The binder, a nanobody, covers a largely helical surface of a Colwellia protein containing an antitoxin Xre/MbcA/ParS-like toxin-binding domain. Aromatic and aliphatic side chains line this surface, with charged residues and two loops around them.

Target sequence: MNSIIEIERCFTQEELDYLMPLLKKWTRNEPEIIIWFNTYQISACSNQTPCKLCDSGEKEALIQYIKHIEFNGFS

Starting binder sequence: DVQLQASGGGSVQAGGSLRLSCVASQNLDSFDPVGWYRQVPGSQRERVALIIFSGATYAGSVEGRFTISRDNAKNSIYLQMNNLKPEDSAVYYCRALGRGDYWGQGTQVTVSS

Structure prediction before any mutation:
């Protein structure tokens, strides 16, 4: 549960090409992205982790959360 | 509902410093991210500095000059702005994102050359 492969299995290649540059803007190292994916409870997503959102088929909610942080809320 | 009150803006010459404060009406522990955006008239708000999950992230144009911090006891977030440039002139807004998405009313920063 602690590898980049788990993140890569959640998303299509097209989604990864869009999302990974955004996530890398938030951190300076890949391990922090992996820790976030597996452990961080997102308040905006009913306190579910990114991993749980992906496993439950709710990855669109995760994608919208990421986009909402990057954009100033006008989109 | 959470109320956010931004303050600390003002006028300063290039090279100067300002410290912005944002006080929340309630505890910010359940909000992630929290931080600062800025807007120049005619443009969209842009991300400046956020505290998110494991640390602070900054827009490239302010990295090394701005520092975001949080004081949970005072329900506050701060932005220390050093070596200010005219390009930093904007209205600065604090934001807290959780179950709701809350914004402060903004504080004007004006940097003259």
């Amino acid at each position: 549960m602690n590898s980049i492969i788990e993140i890569e299995r959640c998303f299509t290649q097209e989604e990864l090409d869009y999302l990974m540059p955004l996530l890398k803007k938030w951190t300076r190292n890949e391990p922090e992205i992996i820790i976030w994916f597996n452990t961080y409870q997102i308040s905006a997503c009913s306190n579910q982790t990114p991993c749980k959102l992906c496993d439950s088929g709710e990855k669109e909610a995760l994608i919208q959360y990421i986009k909402h942080i990057e954009f100033n809320g006008f989109s | 509902d959470v109320q956010l009150q931004a303050s600390g803006g003002g006028s300063v010459q290039a090279g100067g410093s300002l410290r912005l404060s944002c006080v929340a009406s309630q505890n910010l522990d359940s909000f992630d991210p929290v931080g600062w955006y800025r807007q120049v008239p005619g443009s969209q708000r842009e991300r400046v500095a956020l505290i998110i999950f494991s640390g602070a992230t900054y827009a490239g144009s302010v990295e090394g000059r701005f520092t975001i911090s949080r004081d949970n006891a005072k329900n506050s977030i701060y932005l220390q702005m050093n070596n200010l440039k005219p390009e930093d002139s904007a209205v600065y807004y604090c934001r807290a994102l959780g179950r709701g998405d809350y914004w402060g009313q903004g504080t004007q920063v004006t940097v003259s050359s």

Every structure and binding outcome here is computed, and none has been checked by experiment. Numbering is sequential along each chain, not an antibody scheme. All mutations are in the binder, and each candidate is built on and compared with the best design so far.

## Candidate 1

Problem: I52 in CDR2 packs against target W26 and I69. Would I52R tighten or loosen the grip?

Solution: Loosen it, the prediction says. No reliable pose emerges, but a charge probably sits badly between these hydrophobic residues.

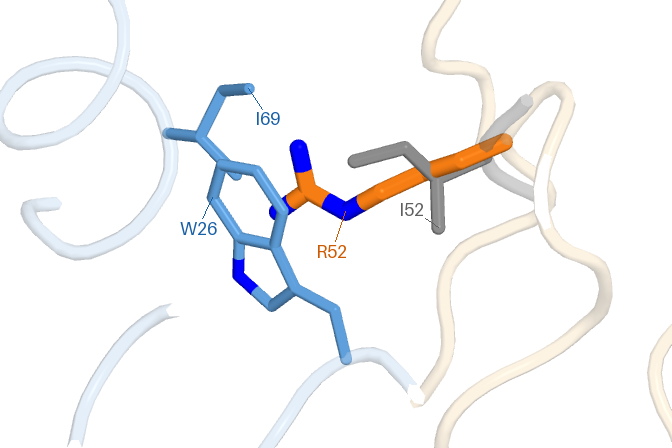
I52R overlaid on the earlier pose near W26 and I69, with the old side chain gray, the new orange and target residues blue. These views use one predicted model apiece and draw its polar contacts as dashes; the text goes by what most predictions agree on, which may be fewer bonds.

## Candidate 2

Problem: The backbone of S30 in CDR1 hydrogen-bonds to target S43. Might S30R be expected to bind more poorly?

Solution: No; binding should be similar, though the pose is uncertain. A backbone bond may depend little on the side chain.

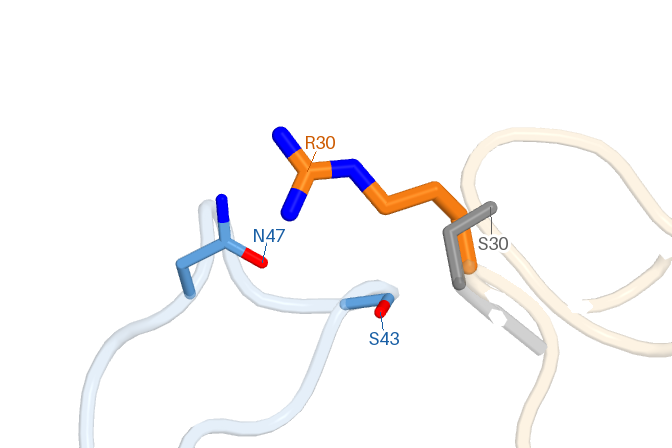
S30R near target S43 and N47.

## Candidate 3

Problem: D32 in CDR1 hydrogen-bonds to target Y40 and Y65. In CDR3, R95 bonds to target H68, and G98 grazes S43 and A44. Is D32F with R95F and G98R worth pursuing?

Solution: No, it is predicted to bind worse. Its pose is unresolved. Losing two hydrogen-bonding side chains may hurt, but no single mutation can be blamed.

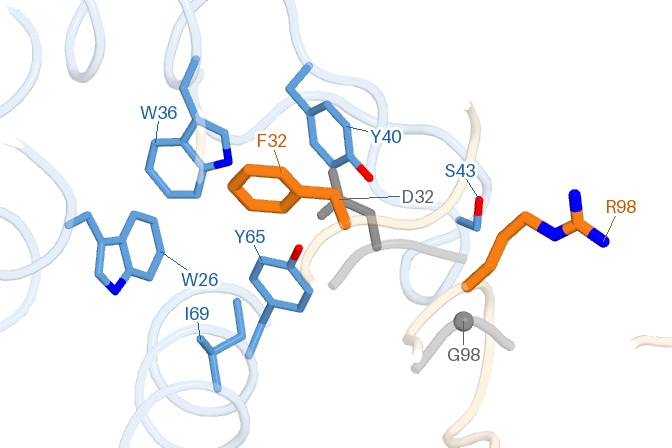
D32F and G98R with target Y40, S43 and Y65.

## Candidate 4

Problem: S30 bonds to target S43, which G98 and R99 only brush. Does combining S30L, G98N and R99F hurt or help binding?

Solution: It hurts in the model, leaving no dependable pose. Larger residues might crowd this target loop.

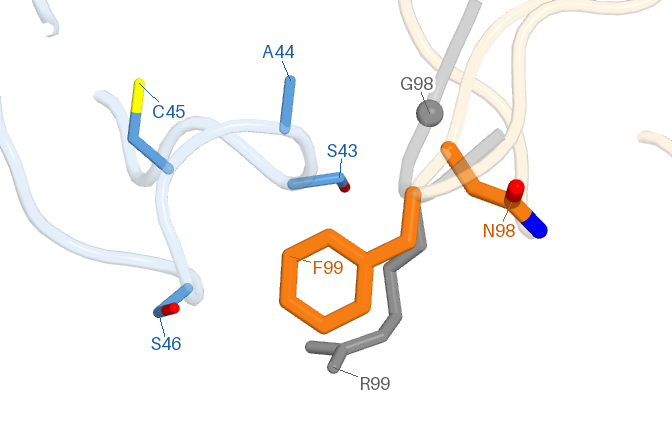
R99F and G98N overlaid on the earlier pose beside target S43 to S46.

## Candidate 5

Problem: S30 holds target S43 through its backbone. Would S30D tighten or loosen the grip?

Solution: Neither, by the prediction. Aspartate keeps that bond, and its charge finds no partner.

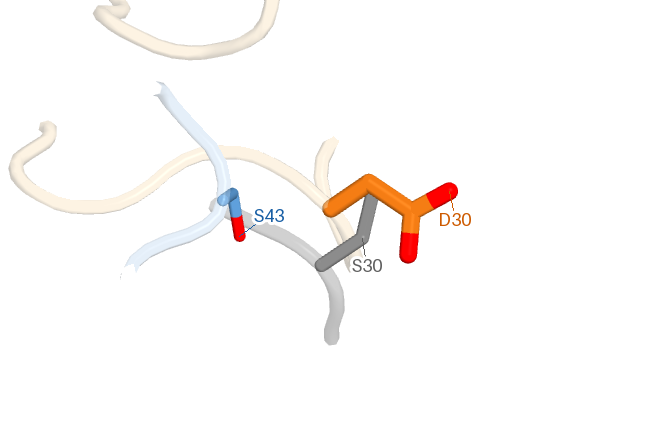
S30D beside target S43.

## Candidate 6

Problem: R99 scarcely reaches target S43. Might R99Q be expected to bind more poorly?

Solution: No; similar binding is expected. Glutamine merely skims target S43 and A44, so the lost charge apparently contributed little.

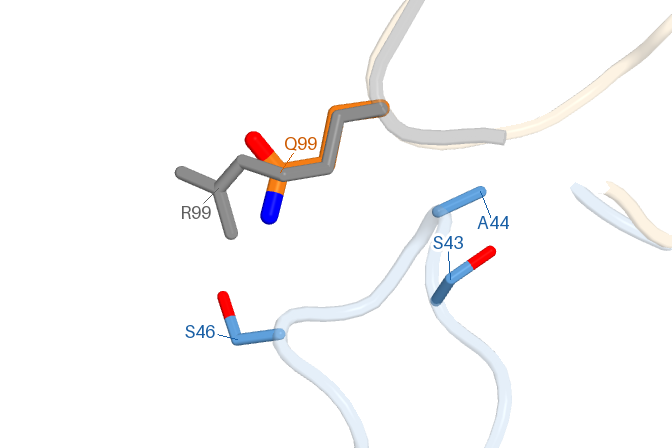
R99Q near target S43, A44 and S46.

## Candidate 7

Problem: T57 in CDR2 bonds to the backbone of target K25 and packs on W26. R95 bonds to target H68, and G98 borders S43. Is T57R with R95F and G98K worth pursuing?

Solution: No, modelled binding is worse, and the pose is unclear. Arginine near target K25 could be repelled, but either other mutation could be responsible.

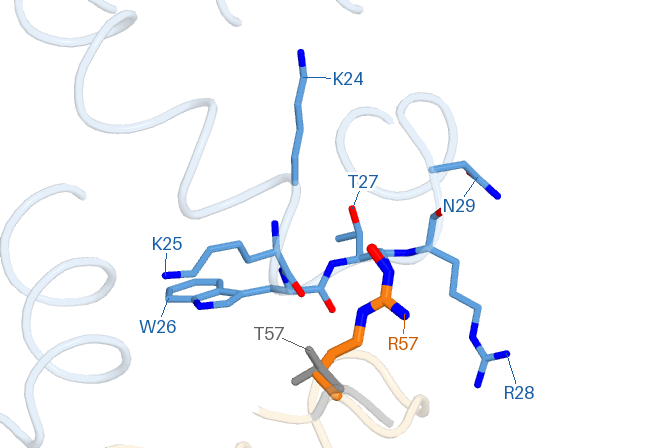
T57R beside target K25, W26 and R28.

## Candidate 8

Problem: T57 contacts target K25 and W26. Does T57S alone hurt or help binding?

Solution: It is predicted to help. Serine keeps both contacts without threonine's methyl group. Binder F53 gains packing on target Y65, while binder S54 loses a hydrogen bond to target E32, so the contacts offer no clear explanation. T57S is carried forward.

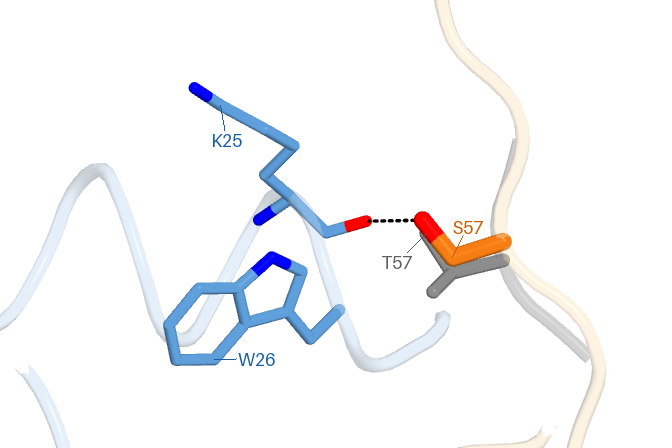
T57S against target K25 and W26.

## Candidate 9

Problem: I52 packs on target W26 and I69, R99 skirts the target's S43 loop, and D101 in CDR3 bonds to target H68. Would I52R with R99V and D101E tighten or loosen the grip?

Solution: Loosen it greatly, according to the model, with no trustworthy pose. I52R was unfavorable alone and is the likely suspect, though the others may contribute.

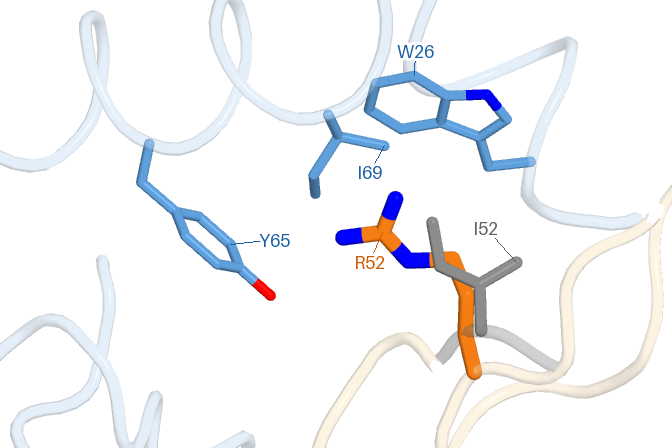
I52R overlaid on the earlier pose near target W26, Y65 and I69.

## Candidate 10

Problem: D32 bonds to and packs on target Y40, and its backbone bonds to Y65. Might D32G be expected to bind more poorly?

Solution: Yes, far poorer binding is expected. No firm pose remains. Glycine removes the carboxylate and may loosen CDR1, suggesting that D32 is an anchor.

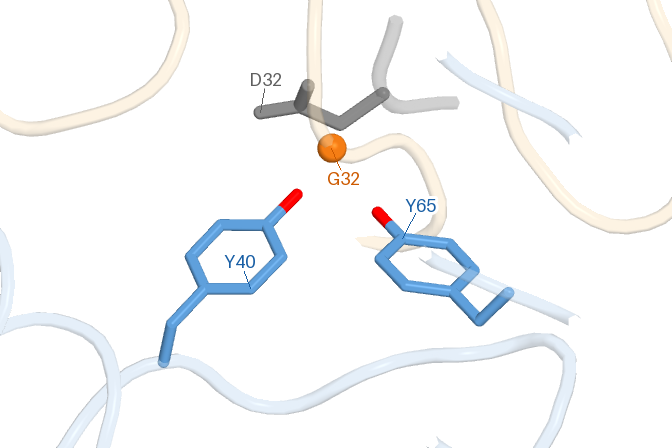
D32G near target Y40 and Y65.

## Candidate 11

Problem: I52 packs on target W26 and I69, neighboring S54 has no steady contact, and L97 in CDR3 packs on target Y65 and H68. Is I52F with S54R and L97W worth pursuing?

Solution: Yes, it is predicted to bind far better. F52 keeps isoleucine's partners and adds target L23, T27 and W36, apparently filling the hydrophobic patch more fully. R54 forms a salt bridge with target E32. W97 bonds to target H68 and packs on H68 and I69. Binder E63 also pairs with target R28, although D32 loses its bond to target Y40. All three mutations are kept, and their contributions cannot be separated.

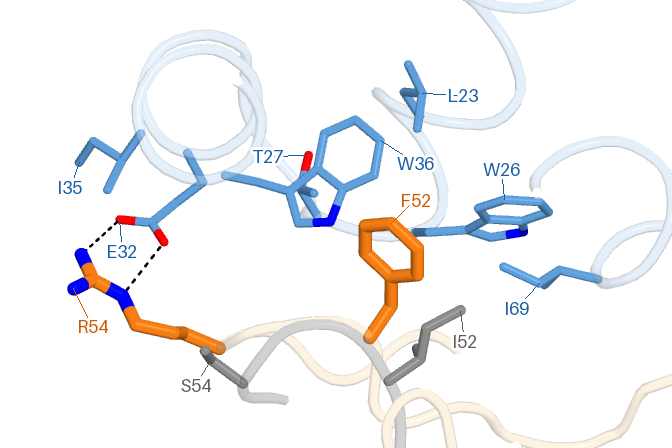
I52F and S54R among target L23, W26, E32, W36 and I69.

## Candidate 12

Problem: F53 in CDR2 packs on target I35, W36 and Y40. Does F53Y hurt or help binding?

Solution: It hurts badly in the prediction. Tyrosine leaves target I35 for T27 and E32, and binder E63 loses its salt bridge. The added hydroxyl, which makes no hydrogen bond, probably fits poorly in this nonpolar site.

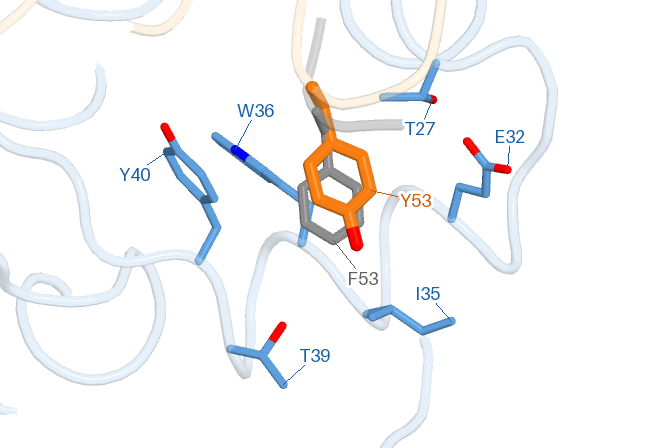
F53Y among target E32, I35, W36 and Y40.

## Candidate 13

Problem: P33 in CDR1 packs on target I69. Would P33A tighten or loosen the grip?

Solution: Loosen it, the model says. Alanine makes no steady contact. Binder D32 gains bonds to target Y40 and S43 but loses its backbone bond to Y65, and binder E63's salt bridge disappears. Here the losses seem to outweigh the gains.

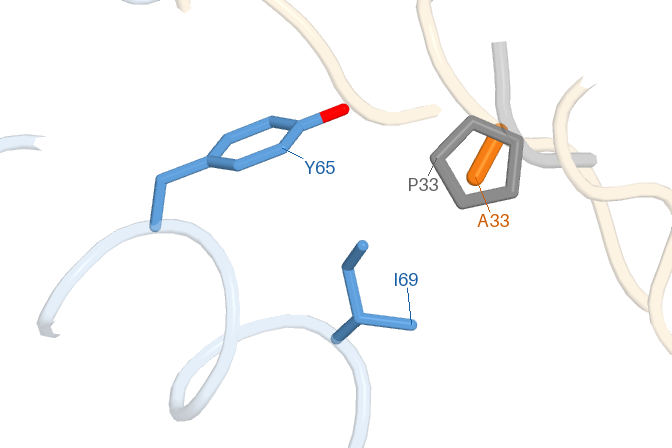
P33A near target Y65 and I69.

## Candidate 14

Problem: R99 lightly touches target S43 and A44. Might R99Y be expected to bind more poorly?

Solution: No; binding should be much the same. The ring only grazes the same residues, so its bulk seems to add nothing.

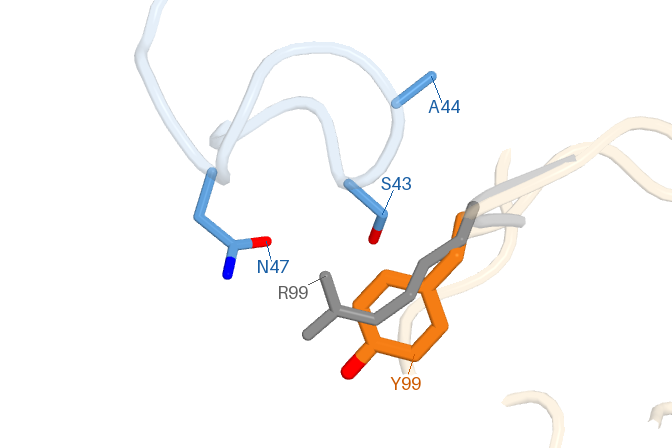
R99Y near target S43, A44 and N47.

## Candidate 15

Problem: S30 bonds to target S43, G98 lies near it, and R54 pairs with target E32. Is S30R with R54K and G98S worth pursuing?

Solution: No, computed binding is far worse, with no settled pose. S30R was neutral earlier, so lysine may pair less well with target E32, or position 98 may need glycine's flexibility.

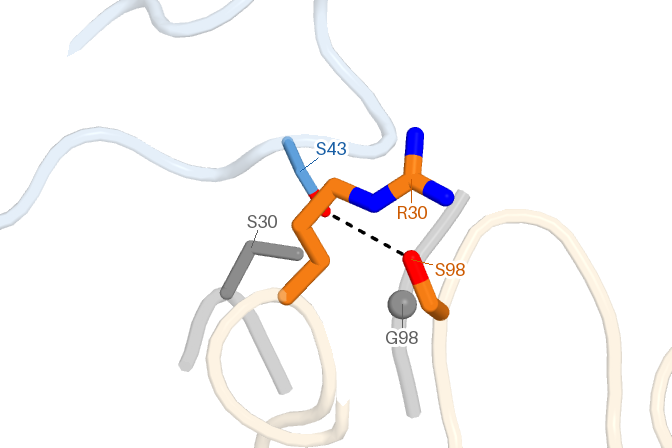
S30R and G98S near target S43.

## Candidate 16

Problem: L28 and F31 in CDR1 make no steady target contact, and R99 brushes target S43 and A44. Does combining L28I, F31I and R99N hurt or help binding?

Solution: It helps, by the prediction. N99 bonds to target S43 and packs on A44, its short amide perhaps suiting the loop. Binder W97 gains bonds to target H68 and I69, while binder D101 loses its bond to H68. Neither isoleucine makes steady contact, but they could reshape CDR1, so the credit is unassigned. All three are carried forward.

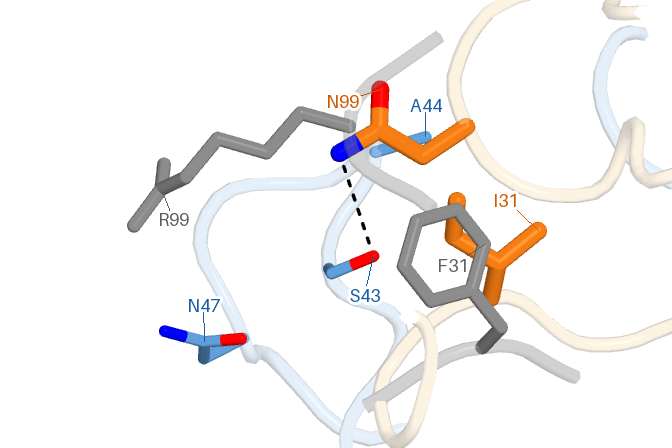
R99N and F31I with target S43, A44 and N47.

## Candidate 17

Problem: P33 still packs on target I69. Would P33A tighten or loosen the grip in this background?

Solution: Tighten it, the model says. Alanine hardly reaches I69, but binder D32 gains bonds to target Y40 and S43 and packs on I42. D32's backbone bond to target Y65 goes, as do binder R47's hydrogen bonds to target E70 and N72. D32 shifted similarly in candidate 13, so the contacts do not fully explain the reversal; the three intervening mutations may accommodate a freer CDR1. P33A is kept.

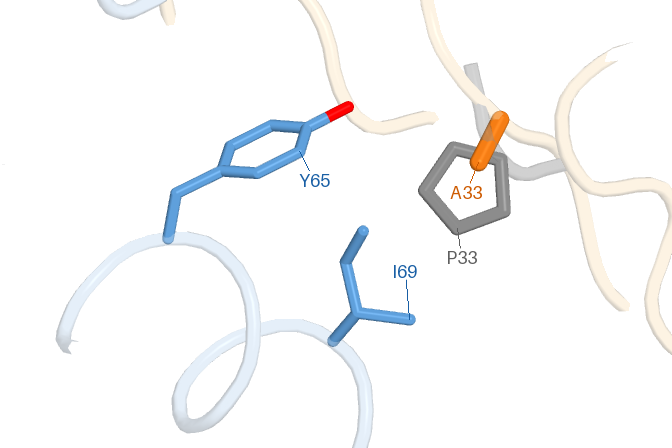
P33A beside target Y65 and I69.

## Candidate 18

Problem: A56 in CDR2 just grazes target W26 and R28. Might A56P be expected to bind more poorly?

Solution: Yes, much poorer binding is expected, and the pose is undetermined. Proline restricts the backbone and may distort the loop carrying F52, F53 and R54.

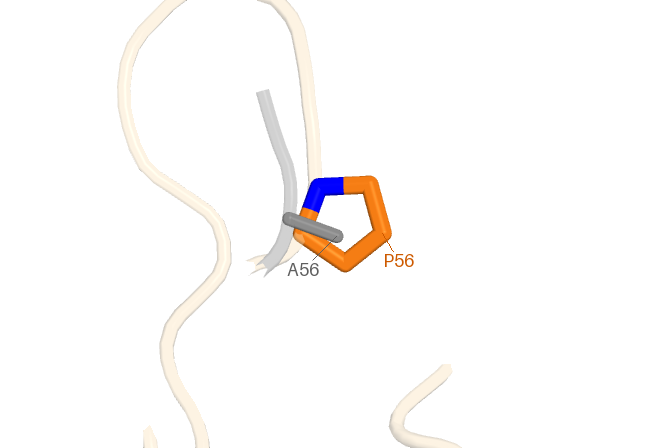
A56P, with no target residue close enough to draw.

## Candidate 19

Problem: S30 still makes its backbone bond to target S43. Is S30T worth pursuing?

Solution: Not for binding, which is predicted to stay about the same. Threonine keeps the bond, and a new one from binder W97 to the backbone of target H68 brings no evident benefit.

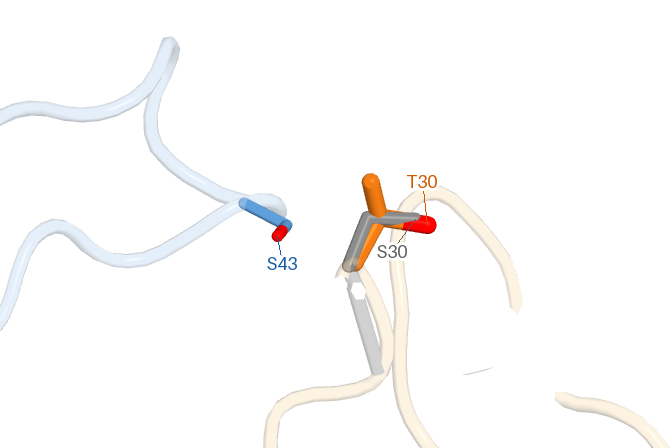
S30T beside target S43.

## What the predictions favor

The best design overall is candidate 17, carrying L28I, F31I, P33A, I52F, S54R, T57S, L97W and R99N. It is predicted to bind far better than the start, with a confidently modelled interface.

Final binder sequence: DVQLQASGGGSVQAGGSLRLSCVASQNIDSIDAVGWYRQVPGSQRERVALIFFRGASYAGSVEGRFTISRDNAKNSIYLQMNNLKPEDSAVYYCRAWGNGDYWGQGTQVTVSS

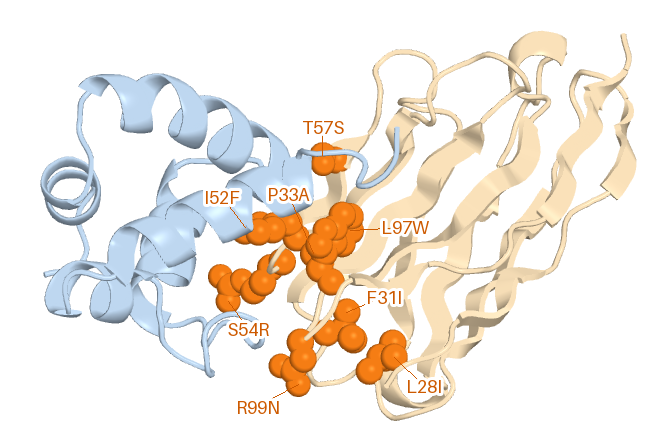
The final complex, with the target pale blue, the binder pale orange and mutated side chains as orange spheres.

The predictions favor a nonpolar, aromatic center. Binder F52 and F53 cover the patch around target W26, I35, W36 and I69, while binder W97 lies on target H68 and I69. Around these, they favor aspartate at binder position 32 for target Y40, S43 and Y65, serine over threonine at 57, and complementary charges: binder R54, R47 and E63 meet target E32, E70 and R28, respectively. Binder R95 and D101 add hydrogen bonds to target F71 and H68.

Binder positions 30 and 99 tolerate varied side chains, and alanine at 33 is favored only in the later background. The predictions argue against arginine at 52, tyrosine at 53, glycine at 32 and proline at 56. Replacing R95 or G98 also warrants caution, although both were only changed alongside other mutations.